# Fitting a minibinder to a maltogenic amylase-like domain

A protein surface that mixes aromatic rings, aliphatic groups and charges poses a chemical problem: a binder must cover the greasy parts without stranding polar groups away from water. Here such a surface is formed by strands and loops of the maltogenic amylase-like C-terminal domain-containing protein from Thermobifida cellulosilytica. All structures and binding effects below come from computational predictions of the complex, not from experiment.

Target sequence, possibly one domain of the protein: MIGVRREHPAFGVGDYTELDSSNPSVLAFARRHATPEGEDVVVCVNNLSRFPQPVEVRLPAREGDVPVELTGGVAFPAVGEQALYRLTLPGYGFYWFAIRSSEVTP

Starting minibinder, 79 residues: HDDDDEKELIKLLKKITRLLFKIMNADNGDVEELIRELVKPIKKLLKLAEKNPGGELAIHAIRFLPPLFYFFFFFKKHQ

Folding the sequences together gives this model.
Amino acid sequence: MIGVRREHPAFGVGDYTELDSSNPSVLAFARRHATPEGEDVVVCVNNLSRFPQPVEVRLPAREGDVPVELTGGVAFPAVGEQALYRLTLPGYGFYWFAIRSSEVTP
Amino acid sequence: HDDDDEKELIKLLKKITRLLFKIMNADNGDVEELIRELVKPIKKLLKLAEKNPGGELAIHAIRFLPPLFYFFFFFKKHQ
């Protein structure tokens, strides 16, 4: 899956959103990208402090969606109720997740 | 003071990120003015990073900027 699919199946959907974070040292944001199979969401959670930080982030995802960490391709625990997601990040650490919504059509 | 510098770094990174969101969401309209608004916070960020060269603040700034610009360039509609 090379990046040649920059064609716009959803035609100009550029959705950059800051996500609510329970920790002011942690900045979380997301981008939505439409695909023929649904919607890809990429979430970046960044610990901007030099100290390890816990955080609770409301992910743009549904209960049961599985975030996949992009650096290693590792599946993380499924999203729970209300899409609240708890992480602990090392100092200056970050996670980039891909979350694919399997909702097919409106 | 190191704690004050870290708080300032966090503020600048948030400001830069929020400006990038406005640019990416703006279609075509005010992109040039928003890009101009990036200059000052980026200069301040680089100045903070240079105060402690080889320190953790400089390392963090360098490590955060590429992922941030990746979001900007990779997901920005080109053409």

Each mutant is made from, and compared with, the baseline, meaning the best design so far. Mutations are always in the binder. The starting design has no reliably predicted placement on the target.

## Phe75His

Problem: Loop residue Phe75 has no assignable partners. What does a smaller, more polar ring do?

Solution: The mutation is predicted to be neutral, and the baseline stays. The placement remains uncertain, so little can be learned about this position's preferences.

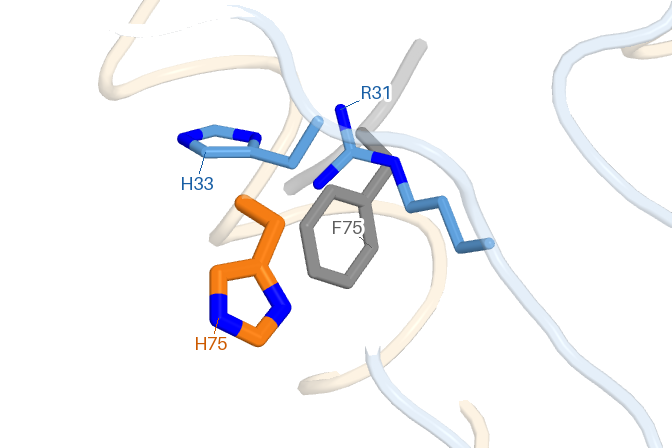
Phe75His near target Arg31 and His33, with the old binder superposed on the new pose; in close-ups the old side chain is gray, the new one orange and target residues blue. Here and below, any dashes link polar atoms that lie close in one sampled model; the text goes by what most predictions agree on, which may be fewer bonds.

## Phe21Tyr

Problem: Phe21, in helix 1, also lacks known partners. How does adding a hydroxyl fare?

Solution: The mutant underperforms in silico. Neither version docks convincingly, so contacts cannot explain the drop.

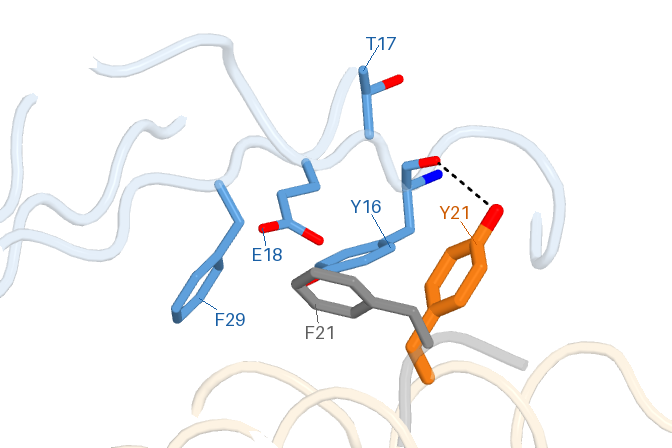
Phe21Tyr with target Tyr16, Thr17, Glu18 and Phe29.

## His60Ile

Problem: His60 lies in helix 3, its contacts undetermined. What follows from a branched hydrocarbon here?

Solution: It ranks lower. The binder still has no trustworthy pose from which to read a cause.

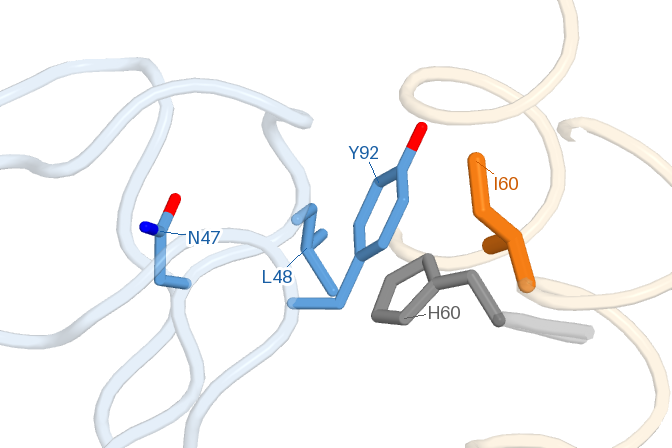
His60Ile with target Asn47, Leu48 and Tyr92.

## His60Leu and Phe75Asn

Problem: With neither residue's partners established, position 60 turns hydrophobic and position 75 polar. What is the net effect?

Solution: The pair scores below the baseline. Docking stays unresolved, and the loss cannot be assigned to either mutation.

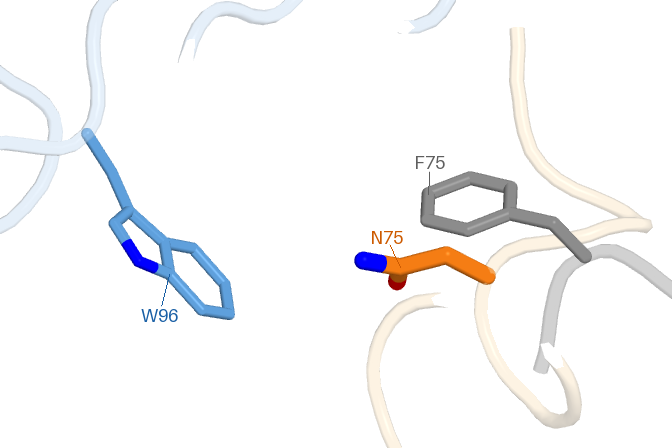
Phe75Asn near target Trp96, with the old binder superposed.

## Pro67Arg

Problem: Pro67 sits within helix 3 and has no defined target contact. What happens with a long, positively charged residue instead?

Solution: The mutant outperforms the baseline in silico by a wide margin and replaces it. A confident pose appears, with Arg67 lying against target Phe94 and Trp96. Proline cannot donate a helical backbone hydrogen bond, so removing it probably regularizes the helix. Arginine's long chain and flat, charged tip also suit aromatic surfaces, and both effects may contribute.

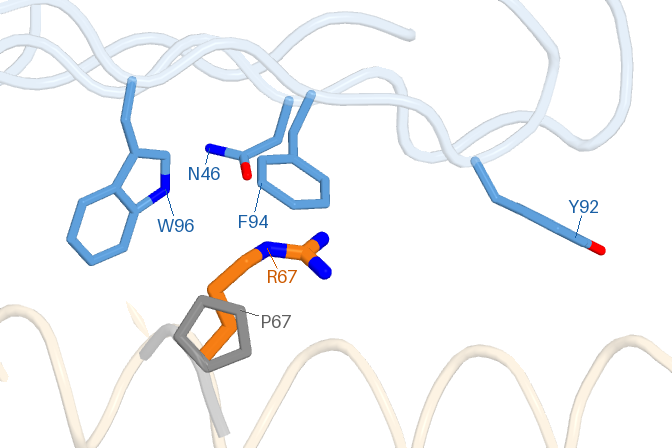
Pro67Arg with target Asn46, Tyr92, Phe94 and Trp96.

## Phe21Ile and Phe73Ile

Problem: Phe21 now rests on target Tyr16, Glu18 and Phe29, while Phe73 in helix 3 has no consistent target partner. How do two isoleucines compare?

Solution: They rank higher, and both carry forward. Ile21 keeps target Tyr16 and Glu18 but leaves Phe29, which binder Phe72 picks up. Ile73 stays off the target. Binder Glu6 gains a salt bridge to target Arg50, while binder Glu56 and Phe75 lose packing on target Tyr92 and Trp96, respectively. A smaller residue at 21 may let the helices settle differently, though neither mutation is tested alone.

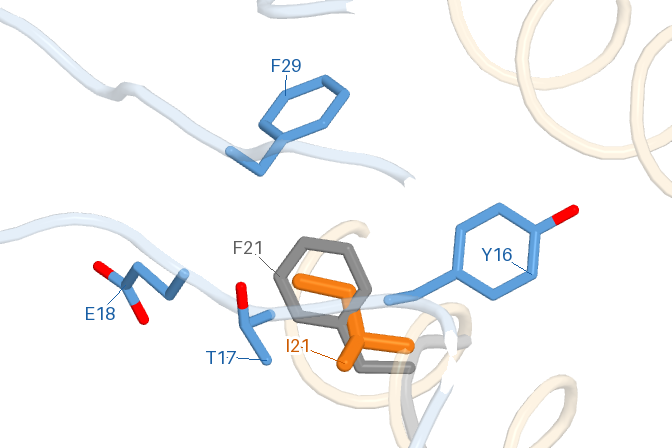
Phe21Ile with target Tyr16, Thr17, Glu18 and Phe29.

## Arg18Glu and Gln79Tyr

Problem: Binder Arg18, in helix 1, forms a salt bridge with target Glu18, and terminal Gln79 leans on target Arg31. What do a charge reversal and a new ring bring?

Solution: The combination is predicted to be strongly deleterious. The binder's new glutamate has no stable partner, and Tyr79 moves to target Phe11. Binder Phe75 trades target Arg31 for Trp96, and binder Glu6 loses its hydrogen bond to target Ser49. Replacing an attractive charge pair with like charges is a plausible cause, but the tail mutation may share the blame.

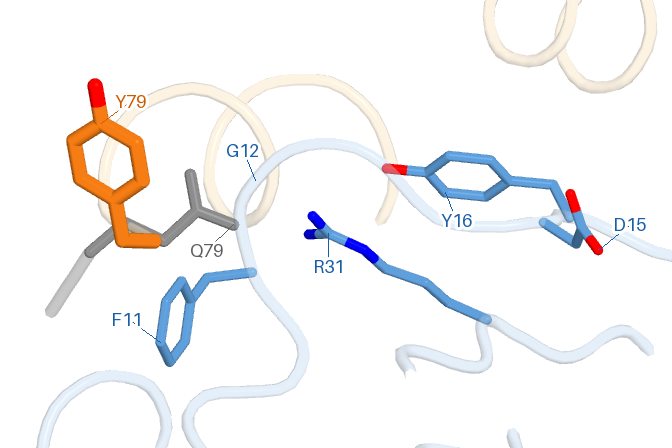
Gln79Tyr with target Phe11, Asp15, Tyr16 and Arg31.

## His60Val and Arg67Phe

Problem: His60 packs against target Tyr92, and Arg67 against target Phe94. How does making both hydrophobic turn out?

Solution: This mutant ranks far lower. Val60 retains Tyr92, but Phe67 contacts target Cys44 and Trp96 instead of Phe94. Binder Glu6 loses its hydrogen bond to target Ser49 and its packing on Arg50, despite new contacts elsewhere along helix 3. Arginine may offer more than the mere absence of proline, although valine, a poor helix former, confounds that reading.

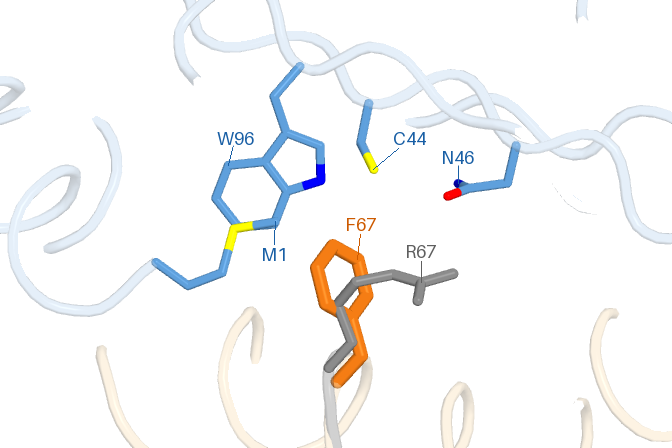
Arg67Phe with target Cys44, Asn46 and Trp96, with the old binder superposed.

## Phe71Ser

Problem: Phe71, in helix 3, touches target Phe29, Val42, Cys44 and Trp96. What is the effect of a small polar residue?

Solution: It scores below the baseline. Ser71 reaches only Trp96, although binder Ile21 gains target Phe29. Serine probably leaves uncovered a hydrophobic patch that the ring buried.

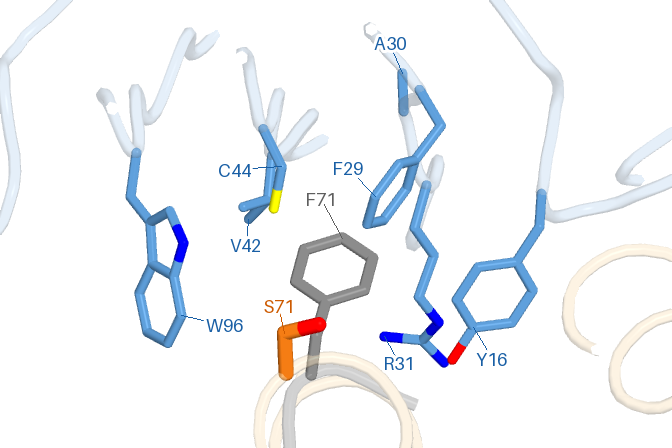
Phe71Ser with target Phe29, Val42, Cys44 and Trp96.

## Lys14Val and Gln79Arg

Problem: Lys14, in helix 1, hydrogen-bonds to the backbone of target Pro24 and lies on target Leu27. Gln79 touches target Arg31. How do valine and arginine fare?

Solution: The mutant underperforms in silico. Val14 only grazes target Leu27 and Leu48, and Arg79 finds no lasting partner. Valine lacks lysine's reach and its hydrogen-bond donor, while Arg79 may be repelled by target Arg31. Either could explain the result.

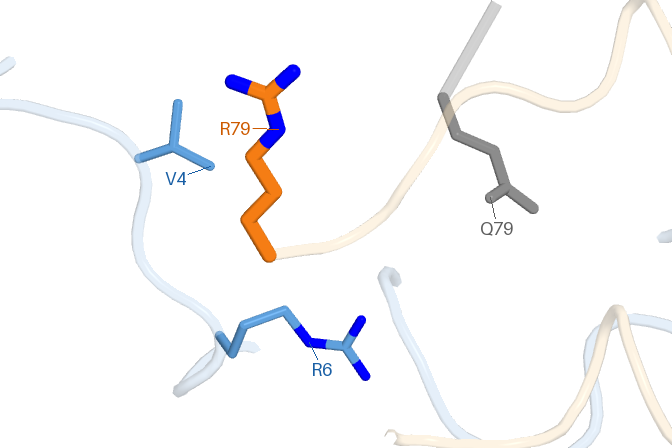
Gln79Arg near target Val4 and Arg6, with the old binder superposed.

## Glu56Pro and Lys76Pro

Problem: Glu56, early in helix 3, brushes target Arg50 and Tyr92, and loop residue Lys76 brushes target Tyr16. What do two prolines do?

Solution: The pair is predicted to be beneficial and joins the baseline. Pro56 only skims Tyr92, and Pro76 has no regular target contact. The gains lie elsewhere: binder Phe71 adds packing on target Ala30 and a backbone hydrogen bond to Arg31, and binder Phe75 reaches target Leu70. Binder Glu6 loses its bond to target Ser49. Proline is often tolerated at helix starts and in loops, so one or both may usefully restrain the backbone.

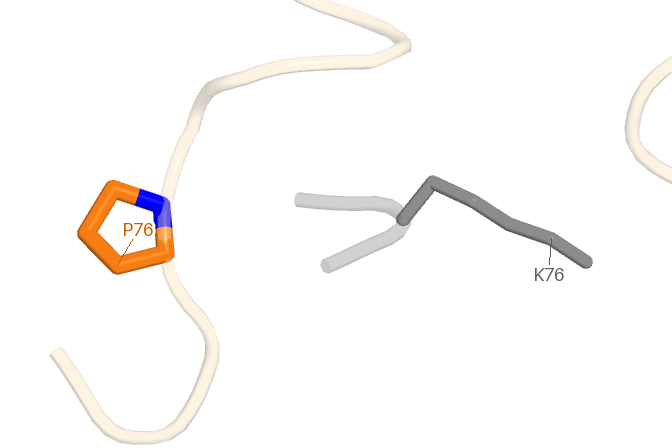
Lys76Pro, with the old binder superposed and no target residue close enough to draw.

## Phe71Tyr and Phe75Asn

Problem: Phe71 covers target Phe29, Ala30, Arg31, Val42, Cys44 and Trp96. Phe75 covers target Arg31, Val42, Leu70 and Trp96. Both make backbone hydrogen bonds to Arg31. What does added polarity do here?

Solution: The mutant scores far below the baseline. Tyr71 keeps most of the packing and adds target Tyr16, but loses Ala30 and the backbone bond. Asn75 exchanges its packing for hydrogen bonds to target Tyr16 and Arg31. These probably fail to repay the lost hydrophobic burial, though the tyrosine hydroxyl may also be costly.

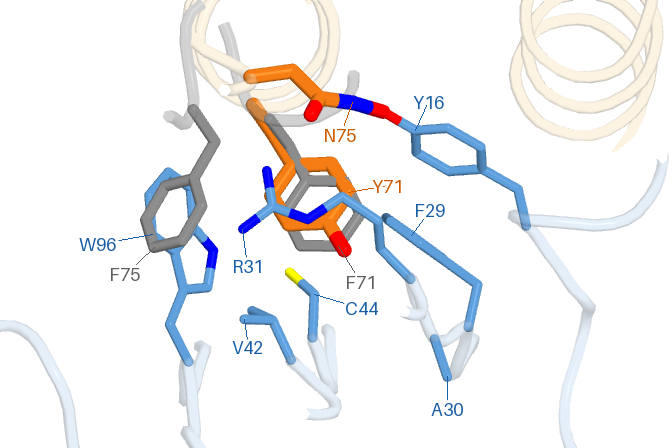
Phe71Tyr and Phe75Asn with target Tyr16, Phe29, Arg31, Val42, Cys44 and Trp96.

## Met24Asn

Problem: Met24, in helix 1, lies against target Tyr16. How does a short amide compare?

Solution: It ranks lower. Asn24 still touches Tyr16, and binder Phe71 and Phe75 gain contacts there. However, Phe71 loses target Ala30 and its backbone bond to Arg31, and binder Ile21 loses target Thr17. Methionine's longer, nonpolar chain may support the ring better and keep its neighbours in register.

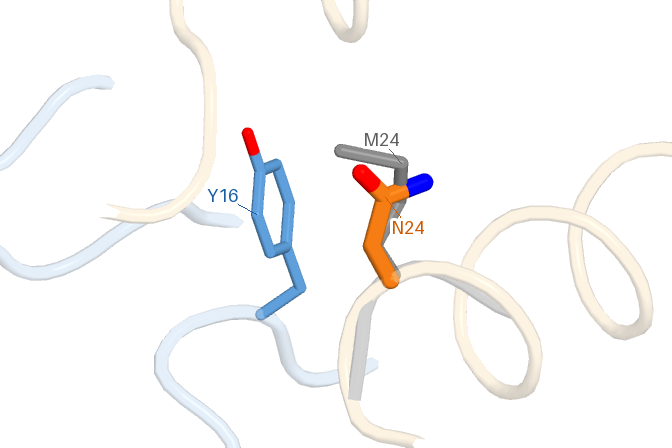
Met24Asn with target Tyr16.

## Asp27Thr

Problem: Asp27 sits in a loop with no persistent target contact. Does removing its charge matter?

Solution: The prediction is neutral, so aspartate stays. Thr27 also remains clear of the target, consistent with a position outside the interface.

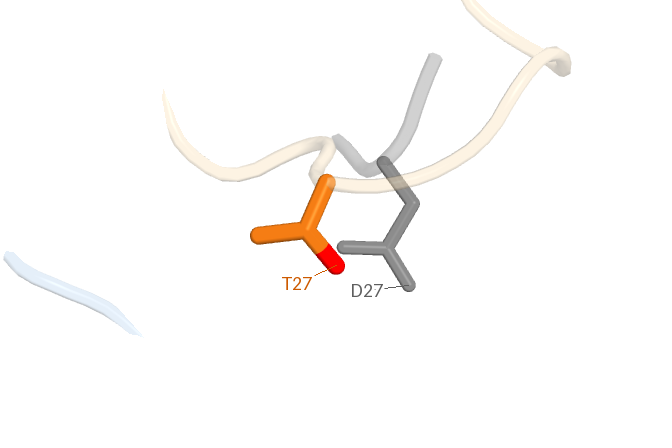
Asp27Thr, with no target residue close enough to draw.

## Ala49Ile and Phe75Met

Problem: Ala49, in helix 2, is off the interface. Phe75 meets target Arg31, Val42, Leu70 and Trp96. What comes of isoleucine and methionine?

Solution: The mutant ranks about level and is not adopted. Ile49 makes no steady contact, while Met75 keeps the backbone bond to Arg31 and all the packing except Leu70. Binder Glu6 loses a hydrogen bond to target Tyr92. A flexible hydrophobic chain seems able to stand in for the ring.

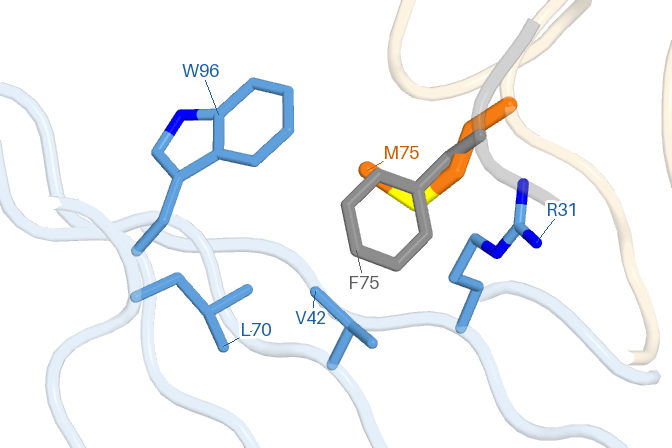
Phe75Met with target Arg31, Val42, Leu70 and Trp96.

## Leu9Ile and His60Gly

Problem: Leu9, in helix 1, lightly touches target Leu48 and Tyr92, and His60 packs on that tyrosine. What follows from an isomer at 9 and no side chain at 60?

Solution: The pair is predicted to be deleterious. Ile9 loses touch with the target, and Gly60 hardly meets Tyr92. Binder Pro56 gains contacts with target Arg50 and Tyr92, but hydrogen bonds from binder Glu6 to Tyr92 and from binder Phe71 to target Arg31 vanish. Glycine may both uncover the tyrosine and loosen the helix, though its effect is not isolated.

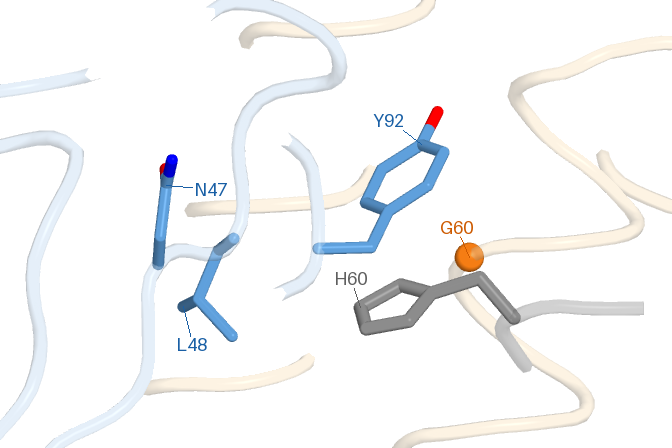
His60Gly with target Asn47, Leu48 and Tyr92.

## Leu9Arg

Problem: Leu9 makes only glancing contact with target Leu48 and Tyr92. What does a longer, charged residue do?

Solution: It underperforms in silico. Arg9 hydrogen-bonds to the Leu48 backbone and binder His60 gains packing on Leu48, but binder Glu6 loses its bond to Tyr92. That bond also disappears in the Ile9 mutant, yet its loss is tolerated in the Met75 mutant, so the contacts do not fully explain the drop.

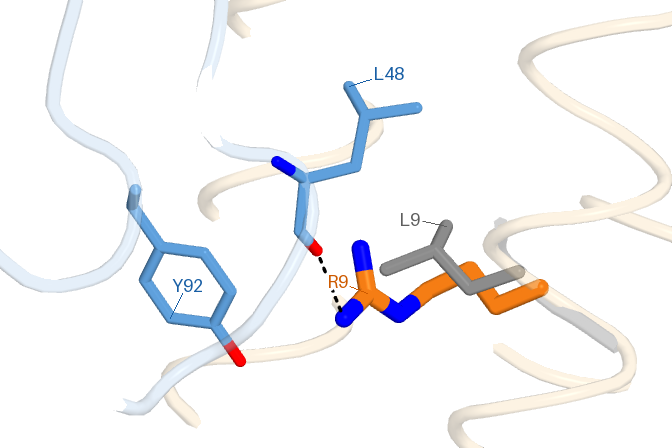
Leu9Arg with target Leu48 and Tyr92.

## His60Phe and Phe75Leu

Problem: His60 rests on target Tyr92, and Phe75 on target Arg31, Val42, Leu70 and Trp96. What if the first becomes a larger ring and the second aliphatic?

Solution: The scores are comparable, leaving the baseline unchanged. Phe60 keeps Tyr92 and adds target Leu48. Leu75 holds Arg31 and Trp96 but gives up Val42 and Leu70, and binder Phe71 loses its backbone bond to Arg31. Both mutations may be tolerated, or a gain may offset a loss.

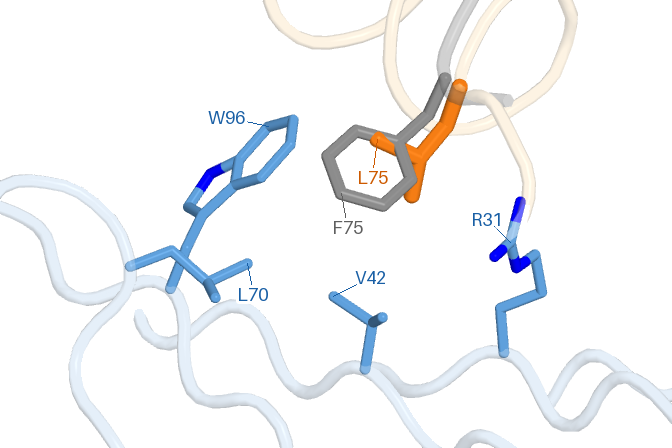
Phe75Leu with target Arg31, Val42, Leu70 and Trp96.

## Leu57Val and Leu68Ile

Problem: In helix 3, Leu57 grazes target Tyr92 and Leu68 packs on target Phe29. How do side chains branched nearer the backbone compare?

Solution: The mutant scores below the baseline. Val57 still grazes Tyr92, and binder Pro56 gains packing there, but Ile68 only skims Phe29. Poorer coverage of that ring or lower helix propensity could be responsible.

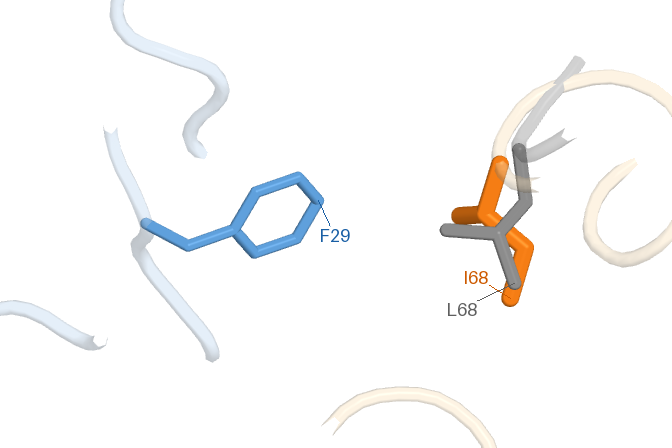
Leu68Ile with target Phe29.

## What this target wants from a binder

The best design carries Phe21Ile, Glu56Pro, Pro67Arg, Phe73Ile and Lys76Pro. It ranks far above the start and has a confidently predicted interface.

Final sequence: HDDDDEKELIKLLKKITRLLIKIMNADNGDVEELIRELVKPIKKLLKLAEKNPGGPLAIHAIRFLPRLFYFFIFFPKHQ

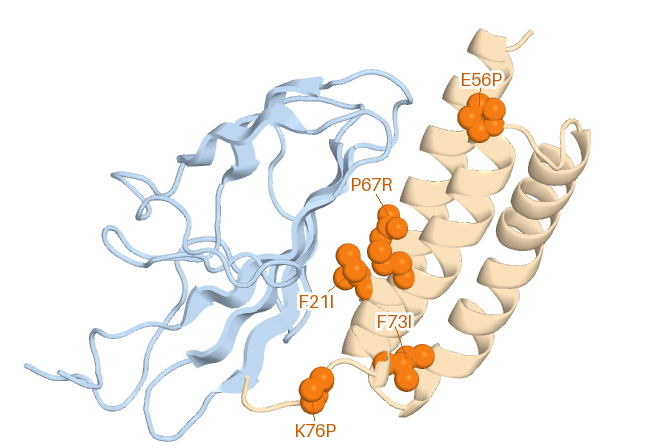
The final complex, with the target pale blue, the binder pale orange and side chains that differ from the start as orange spheres.

The predictions favor hydrophobic coverage of the target's strands. Binder Phe71 is central, spanning target Phe29, Val42, Cys44 and Trp96. Position 75 beside it suits phenylalanine, with methionine or leucine tolerated in double mutants. Arginine is favored at 67, against target Phe94 and Trp96, and a ring appears preferable at 60, against target Tyr92. Binder Phe64, Leu68, Tyr70 and Phe72 extend this surface, though none is tested alone.

Along helix 1, the predictions favor Leu9, plus nonpolar Ile21 and Met24 against target Tyr16. They also support keeping binder Lys14 for the target's Pro24 backbone and binder Arg18 for target Glu18, although the evidence for these and for Ile21 comes from paired mutations.

The models argue against proline at 67, small polar residues at 24 and 71, and arginine at 9. Less directly, they disfavor asparagine at 75, a negative charge at 18 and aliphatic residues or glycine at 60. Prolines at 56 and 76 are favored together, suggesting that backbone shape matters even where a side chain scarcely meets the target.